# Mutating a minibinder against cytochrome b-c1 complex subunit 6

The surface this binder covers is a mostly helical strip of aromatic and aliphatic side chains, dotted with charges and ending at the tail of the chain. It belongs to subunit 6 of the cytochrome b-c1 complex from flowering plants (Mesangiospermae).

Target sequence: MADEEPVDQKRYLEESCKPKCVKPLLEYQACIKRIHGDDSGQKHCTGQYFDYWFCVDKCVAPKLFTKLK

Starting binder, 90 residues: SREELRAELRRLRENLRIAEEFMERQKERVVEQAEDILEEARSGGGYEDEDEVVEALDEAADRFAELIEMARPVARRLRRRIRRLEAALA

Predicted starting complex, target first:
């Protein structure tokens, strides 16, 4: 708490963008369950994980760079 | 005044730091995704041949490059403005 910066523009924007990316998050979580409980031939959820972060950062970037004049 | 120019220089430097950190984060994600693709290929998962691995690596790089390209002109402009203020304060 005492070591956190006040409001980091990037962090604030990330939190505002995460709710827009629920679908890729749910797909990641579903993939994790498949690996844990089933031998589906898929060993990892790398694509789903990066789909999530790409979604978040695609939402963040235009907002952030408008503010960094 | 010189004090106003110094305050502006501090603001521009912080904004440049933020833009550079965003670009570095995207580069890190390309590396992370590439490492995961290569590990899967080594363990025999999901790739029929080396061409499929190369295609996956290219797609990973292209995905995050779009975000880097959005930040690059902003960082370039901030660096130019910083150089002008540094010269004015020299």
């Amino acid at each position: 708490m005492a070591d956190e910066e006040p409001v980091d523009q990037k962090r604030y924007l990330e939190e505002s963008c995460k709710p827009k990316c629920v679908k890729p998050l749910l797909e990641y979580q579903a993939c994790i369950k498949r690996i844990h409980g089933d031998d589906s031939g898929q060993k990892h959820c790398t694509g789903q994980y990066f789909d999530y972060w790409f979604c978040v950062d695609k939402c963040v970037a235009p907002k952030l760079f408008t503010k960094l004049k | 005044s010189r004090e106003e120019l110094r305050a502006e220089l501090r603001r521009l430097r912080e904004n440049l730091r933020i833009a550079e950190e965003f670009m570095e984060r995207q580069k890190e994600r390309v590396v992370e995704q590439a490492e995961d693709i290569l590990e899967e290929a080594r363990s025999g998962g999901g790739y029929e041949d080396e061409d499929e691995v190369v295609e996956a690596l290219d797609e990973a790089a292209d995905r995050f490059a779009e975000l880097i390209e959005m930040a690059r002109p902003v960082a370039r402009r901030l660096r130019r403005r910083i150089r002008r203020l540094e010269a004015a304060l020299a």

The binder lays two helices along this strip. They cover the target's Phe50, Trp53 and Phe54 toward one end, Asp57 and Lys58 in the middle, and Phe65 and Leu68 toward the terminal Lys69. All structures and binding effects here are predicted by computation, not measured in a laboratory.

Each trial makes two mutations in the running best, initially the starting binder, so every outcome belongs to a pair. Mutations are always in the binder, and target residues are marked as such.

1. Phe22 to Trp comes with Ser43 to Arg, both on the first helix. Phe22 rests against the target's Asp57, Ala61 and Phe65, while Ser43 has no lasting contact. The predicted hold is neither firmer nor looser, so the starting binder stays. Trp22 trades the target's Asp57 for Leu64, and Arg43 only grazes the target's Gln42. Either aromatic ring seems able to cover this largely nonpolar patch.

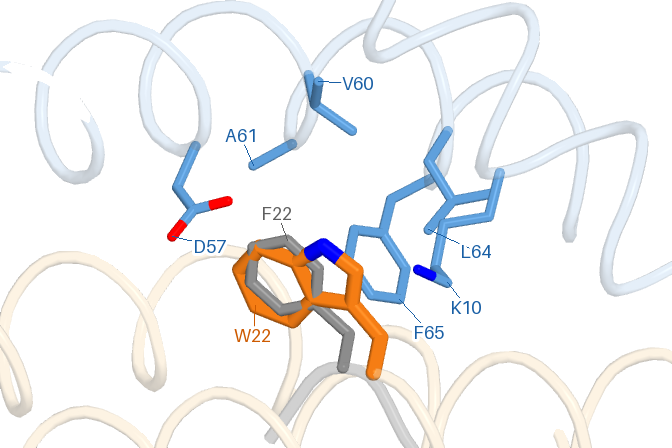
Phe22 to Trp, with the old side chain in gray, the new one in orange, and target residues including Asp57, Ala61, Leu64 and Phe65 in blue. Throughout, dashed lines are the polar contacts of just the one model drawn; the discussion ignores those that don't recur across predictions.

2. Arg63 to Ile and Met70 to Arg alter the second helix. Arg63 forms a salt bridge with the target's Asp51 and leans on its Phe54; Met70 covers the target's Ala61 and Pro62. The variant loses on predicted affinity. Both new side chains keep those packing partners, but isoleucine cannot make the salt bridge. That loss may be the cost, as may placing a charge on a nonpolar patch.

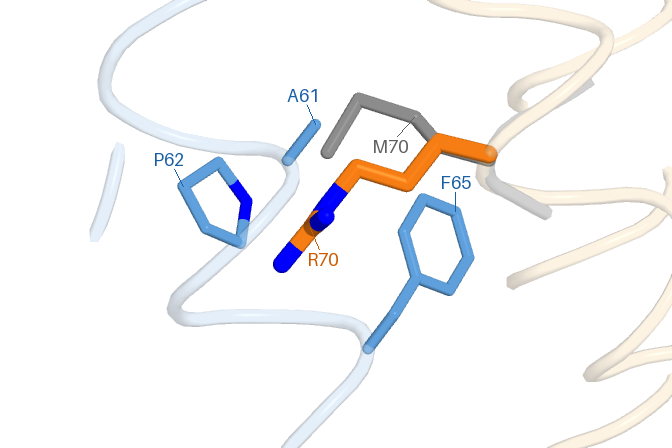
Met70 to Arg, beside the target's Ala61, Pro62 and Phe65.

3. Gln26 to Lys is paired with Arg29 to Met. Both old residues engage the target's Asp57, by hydrogen bond and salt bridge respectively, and Arg29 also lies against its Phe50 and Trp53. The change is neutral for modelled binding. Met29 keeps the aromatic contacts while Lys26 takes over the salt bridge, so one mutation may compensate for the other.

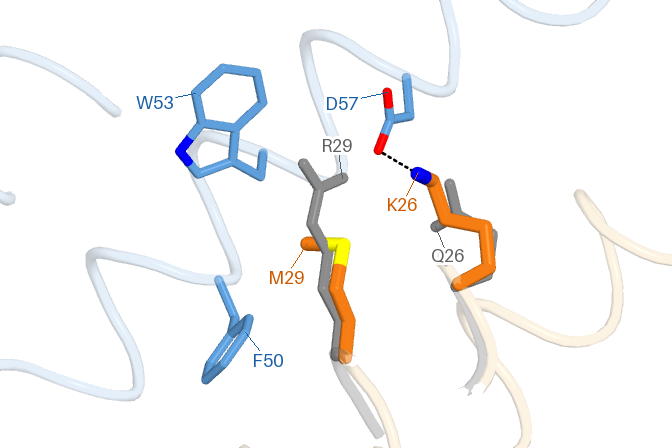
Arg29 to Met and Gln26 to Lys, with the target's Phe50, Trp53 and Asp57.

4. Ile18 to Val and Val74 to Ser change one residue on each helix. Ile18 touches the target's Leu64 and Leu68, and Val74 its Phe65. This variant is predicted to bind more tightly and becomes the running best. Val18 meets the target's Pro6 and Leu68, while Ser74 stays on its Phe65, joined by the binder's Ala19. The binder's Arg11 and Asn15 gain hydrogen bonds to the target's backbone at Lys69. Smaller side chains may let this end settle closer.

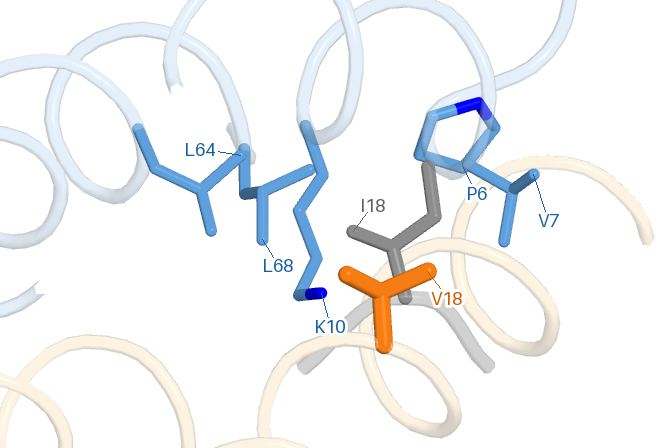
Ile18 to Val, among the target's Pro6, Leu64 and Leu68.

5. Arg11 to Leu accompanies Val18 to Phe. Arg11 bonds to the target's Lys69 backbone, and Val18 sits against its Pro6 and Leu68. In the model, the binder underperforms the running best by a wide margin. Leu11 makes no stable contact, Phe18 swaps the target's Leu68 for Leu64, and the binder's Asn15 also loses its backbone bond. Leucine's side chain cannot donate a hydrogen bond, and the ring may crowd the site.

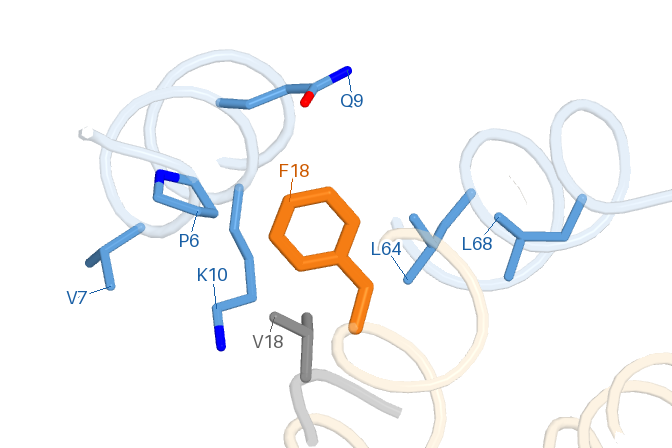
Val18 to Phe, with the target's Pro6, Leu64 and Leu68.

6. Asp36 to Pro goes with Arg63 to Phe. Asp36 hydrogen-bonds to the target's Thr46, and Arg63 pairs with its Asp51. Computed affinity comes out behind. Pro36 loses touch with the target, and Phe63 keeps only the contact with the target's Phe54. The missing polar interactions could explain this, as could proline's tendency to disrupt a helix.

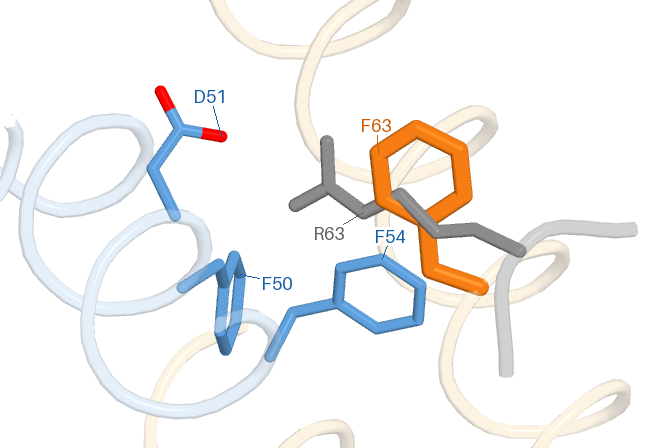
Arg63 to Phe, near the target's Phe50, Asp51 and Phe54.

7. Arg11 to Ser and Ser74 to Ile replace residues that touch the target's Lys69 backbone and Phe65, respectively. The modelled hold is looser. Ile74 still meets the target's Phe65, but the binder's Ala19 no longer does, and neither Ser11 nor the binder's Asn15 bonds to the tail. Serine is probably too short to reach, and isoleucine may prop the surfaces apart.

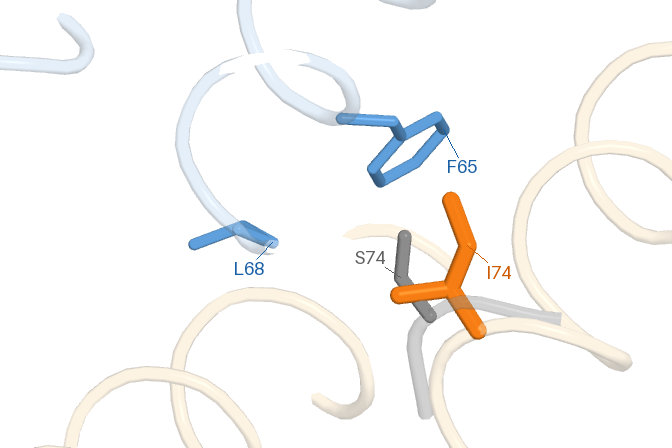
Ser74 to Ile, beside the target's Phe65 and Leu68.

8. Glu14 to Trp joins Val18 to Asp. Both old residues touch the target's Pro6, and Val18 also its Leu68. The variant loses heavily on predicted affinity. Trp14 lies on the target's Pro6 and Asp8 and bonds to its Val7 backbone, but Asp18 gives up valine's packing and sits near that same Asp8. The binder's Asn15 loses its backbone bond too. Repulsion in place of a nonpolar contact is a likely cause.

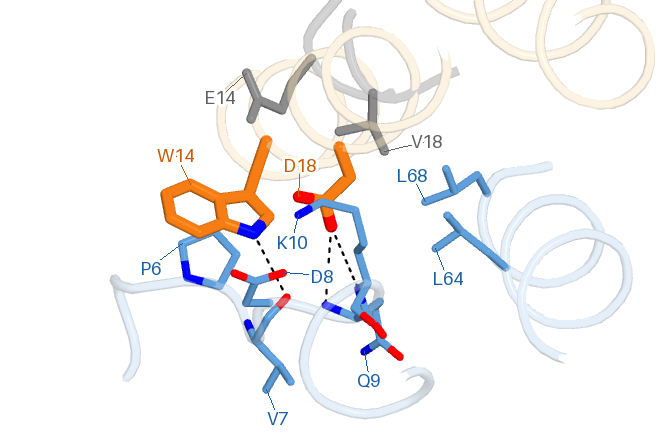
Val18 to Asp and Glu14 to Trp, with the target's Pro6, Val7, Asp8 and Leu68.

9. Val18 to Trp comes with Glu32 to Met. Val18 contacts the target's Pro6 and Leu68, and Glu32 its Phe50. The change hurts predicted binding. Met32 keeps the same partner, while Trp18 exchanges the target's Pro6 for Gln9. The binder's Glu14 also leaves that proline, and its Asn15 loses the bond to the tail, suggesting that tryptophan is too bulky here.

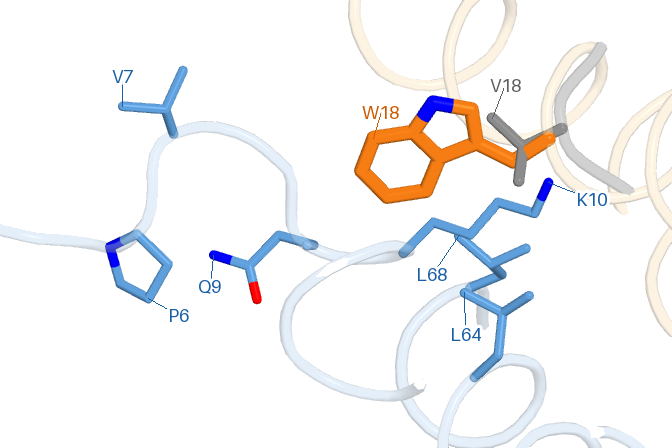
Val18 to Trp, among the target's Pro6, Gln9 and Leu68.

10. Ala71 to Gly and Leu78 to Lys both fall on the second helix. Ala71 rests on the target's Phe65, and Leu78 skims its Leu68 and Lys69. The variant is expected to bind less tightly. Lys78 settles on both tail residues and bonds to the target's Leu68 backbone, but Gly71 hardly reaches the ring, and the binder's Arg11 and Asn15 lose their backbone bonds. Those losses, perhaps with glycine loosening the helix, seem to outweigh the gains.

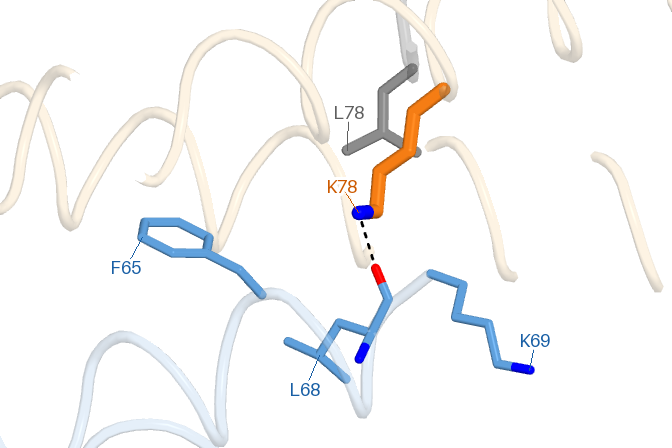
Leu78 to Lys, with the target's Phe65, Leu68 and Lys69.

11. Val18 to Ser is paired with Leu67 to Trp. Val18 touches the target's Pro6 and Leu68, while Leu67 sits centrally among its Phe54, Asp57 and Lys58. The binder is predicted to underperform the running best badly. No reliable bound arrangement emerges, so contacts cannot explain the result. Lost nonpolar packing at position 18 and crowding at 67 are both plausible.

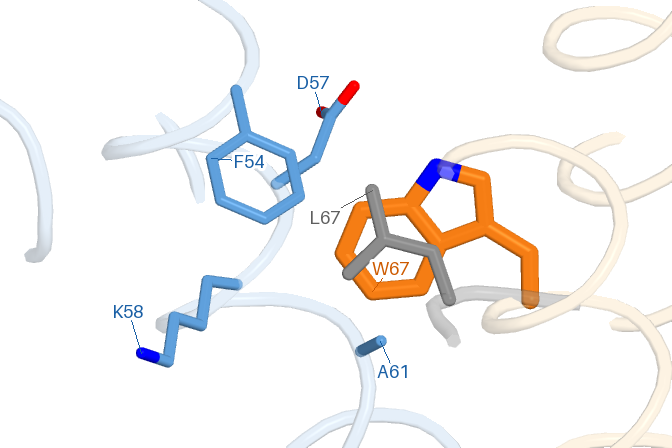
Leu67 to Trp, with the target's Phe54, Asp57, Lys58 and Ala61.

12. Arg29 to Gln accompanies Leu78 to Arg. Arg29 spans the target's Phe50 and Trp53 and pairs with its Asp57; Leu78 just brushes the tail. Predicted affinity comes out far behind. Both new residues make only glancing contact, and the binder's Arg11 and Asn15 lose their bonds to the tail. Unlike methionine in trial 3, glutamine gives up the aromatic packing, and nothing replaces the salt bridge, which may account for part of the drop.

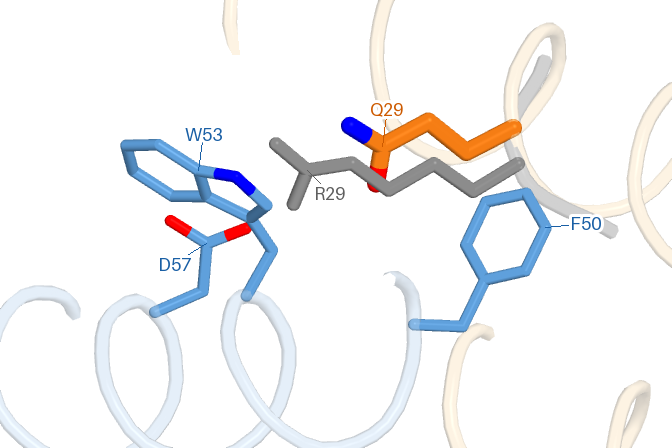
Arg29 to Gln, near the target's Phe50, Trp53 and Asp57.

13. Ala19 to Trp and Gln33 to Val change first-helix residues lying on the target's Phe65 and Phe50, respectively. The computed hold is far looser. The binder cannot be placed with confidence, leaving any explanation tentative. Tryptophan may not fit where alanine does, and valine is less suited to a helix than glutamine.

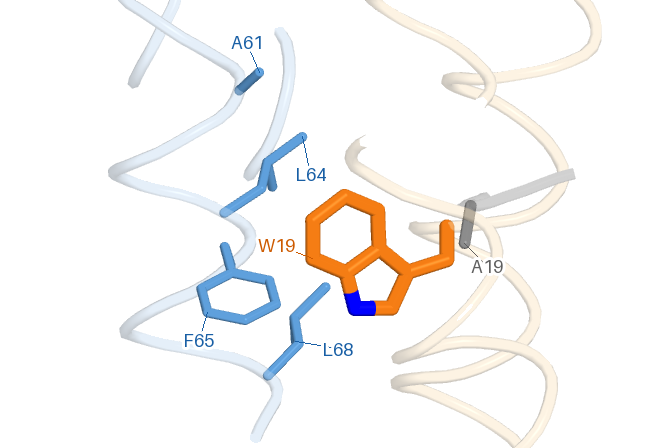
Ala19 to Trp, with the target's Ala61, Leu64, Phe65 and Leu68.

14. Ala19 to Arg and Ala71 to Arg replace two alanines that meet the target's Phe65 from different helices. The variant loses by a large margin on predicted affinity. Again the model gives no dependable placement. Two long, positive side chains around one ring would plausibly crowd it and repel each other.

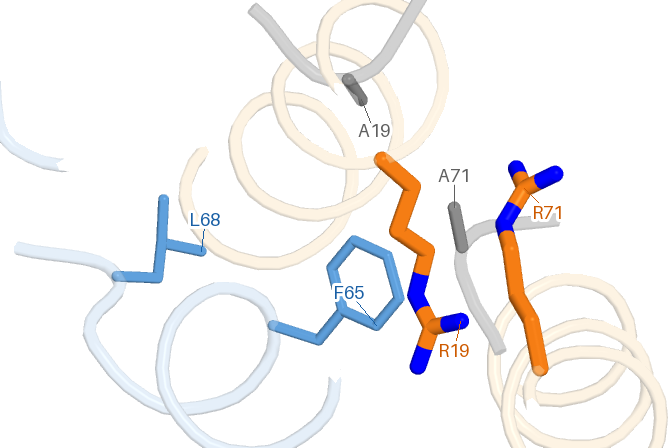
Ala19 to Arg and Ala71 to Arg, with the target's Phe65 and Leu68.

15. Gln33 to Leu goes with Arg63 to Tyr. Gln33 touches the target's Phe50, and Arg63 its Asp51 and Phe54. The change hurts modelled binding. Each new residue keeps its aromatic partner, but the salt bridge disappears and the binder's Phe64 comes off both rings. As in trials 2 and 6, an uncharged residue at 63 accompanies a decline, which suggests that the charge matters.

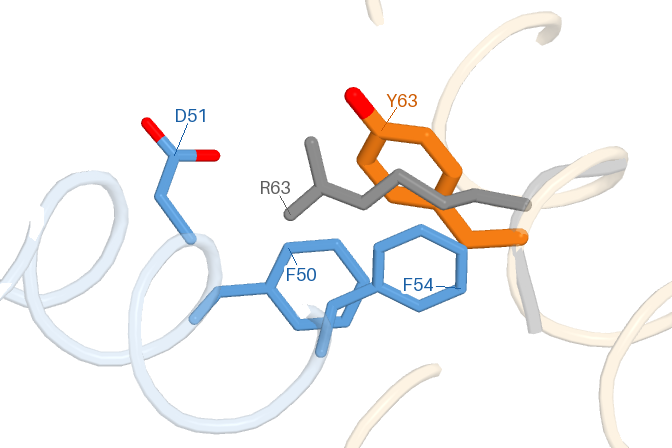
Arg63 to Tyr, beside the target's Phe50, Asp51 and Phe54.

16. Arg63 to Lys comes with Met70 to Tyr. Arg63 engages the target's Asp51 and Phe54, and Met70 its Ala61 and Pro62. The variant is predicted to bind more tightly, and both mutations enter the running best. Lys63 preserves the salt bridge and packing, Tyr70 keeps methionine's partners, and the binder's Ser74 gains a hydrogen bond to the target's Leu68 backbone. The ring may cover the nonpolar patch better while lysine maintains the charge pairing.

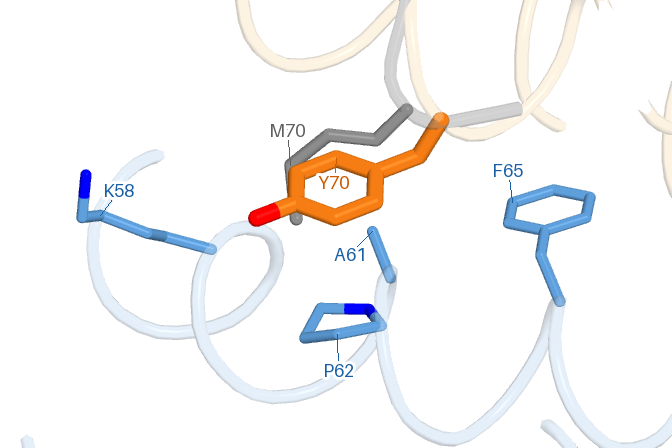
Met70 to Tyr, with the target's Lys58, Ala61, Pro62 and Phe65.

17. Asn15 to Met joins Glu66 to Tyr. Asn15 touches the target's Leu68 and bonds to its Lys69 backbone; Glu66 forms a salt bridge with the target's Lys58. In the prediction, the binder performs like the running best, which stays unchanged. Met15 lies against the target's Pro6 and Leu68, and Tyr66 against its Phe54 and Lys58. Added packing appears to offset the lost polar bonds.

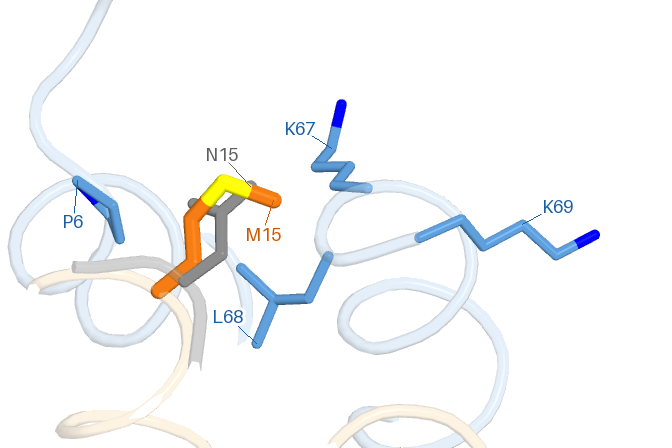
Asn15 to Met, near the target's Pro6, Leu68 and Lys69.

18. Gln33 to Arg and Ala71 to Glu replace residues resting on the target's Phe50 and Phe65, respectively. Computed affinity comes out ahead, making this the running best. Arg33 keeps its ring contact and extends to the target's Thr46 and Gly47, while Glu71 stays on the target's Phe65. Elsewhere, the binder's Val18 adds the target's Lys10 and Leu64, and the binder's Arg29 adds the target's Tyr49. Broader coverage is a likely reason, though the contacts do not show what glutamate contributes.

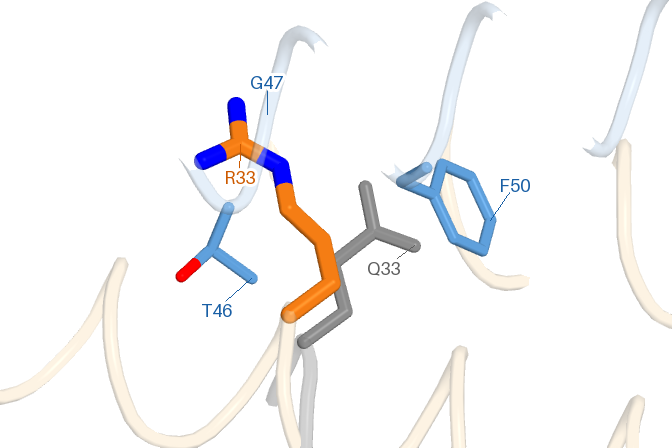
Gln33 to Arg, beside the target's Thr46, Gly47 and Phe50.

19. Arg29 to Leu is paired with Glu66 to Gln. Arg29 covers the target's Tyr49, Phe50 and Trp53 and pairs with its Asp57; Glu66 touches the target's Phe54 and pairs with its Lys58. The predicted hold is neither firmer nor looser, and neither mutation is kept. Leu29 retains the aromatic contacts, and Gln66 substitutes a hydrogen bond for its salt bridge. Both charges seem dispensable when packing survives.

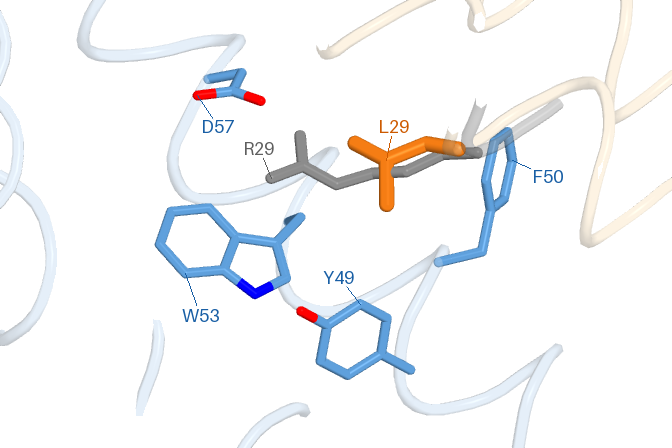
Arg29 to Leu, with the target's Tyr49, Phe50, Trp53 and Asp57.

The best design overall comes from trial 18 and is predicted to bind far better than the start. It carries Ile18 to Val, Gln33 to Arg, Arg63 to Lys, Met70 to Tyr, Ala71 to Glu and Val74 to Ser, and its interface is modelled with confidence.

Final binder: SREELRAELRRLRENLRVAEEFMERQKERVVERAEDILEEARSGGGYEDEDEVVEALDEAADKFAELIEYERPSARRLRRRIRRLEAALA

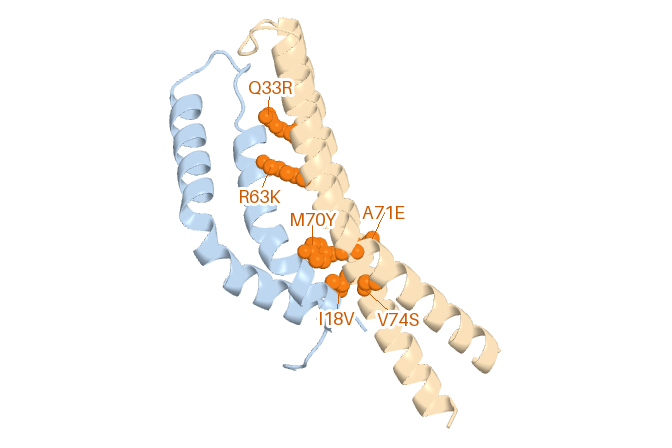
The final complex, with the target in pale blue, the binder in pale orange, and side chains that differ from the start as orange spheres.

For this target, the predictions favor broad coverage of the aromatic strip, although paired mutations make each preference an inference. Around the target's Phe50 and Phe54, that means a side chain with ample nonpolar surface at binder position 29, arginine at 33, leucine retained at 67, and a positive charge at 63 facing the target's Asp51. Aromatic residues at binder positions 22 and 70 suit the patch around the target's Ala61 and Phe65.

Near the target's tail, the predictions favor compact binder residues: valine at 18, alanine at 19 and serine at 74, with Arg11 reaching the terminal backbone. Binder position 15 can apparently trade its hydrogen bond for packing, and 71 accepts alanine or glutamate. The mutations to avoid are aromatic or polar residues at 18, bulk at 19 or 67, glutamine at 29, an uncharged residue at 63, and proline or glycine at the helical contacts 36 and 71.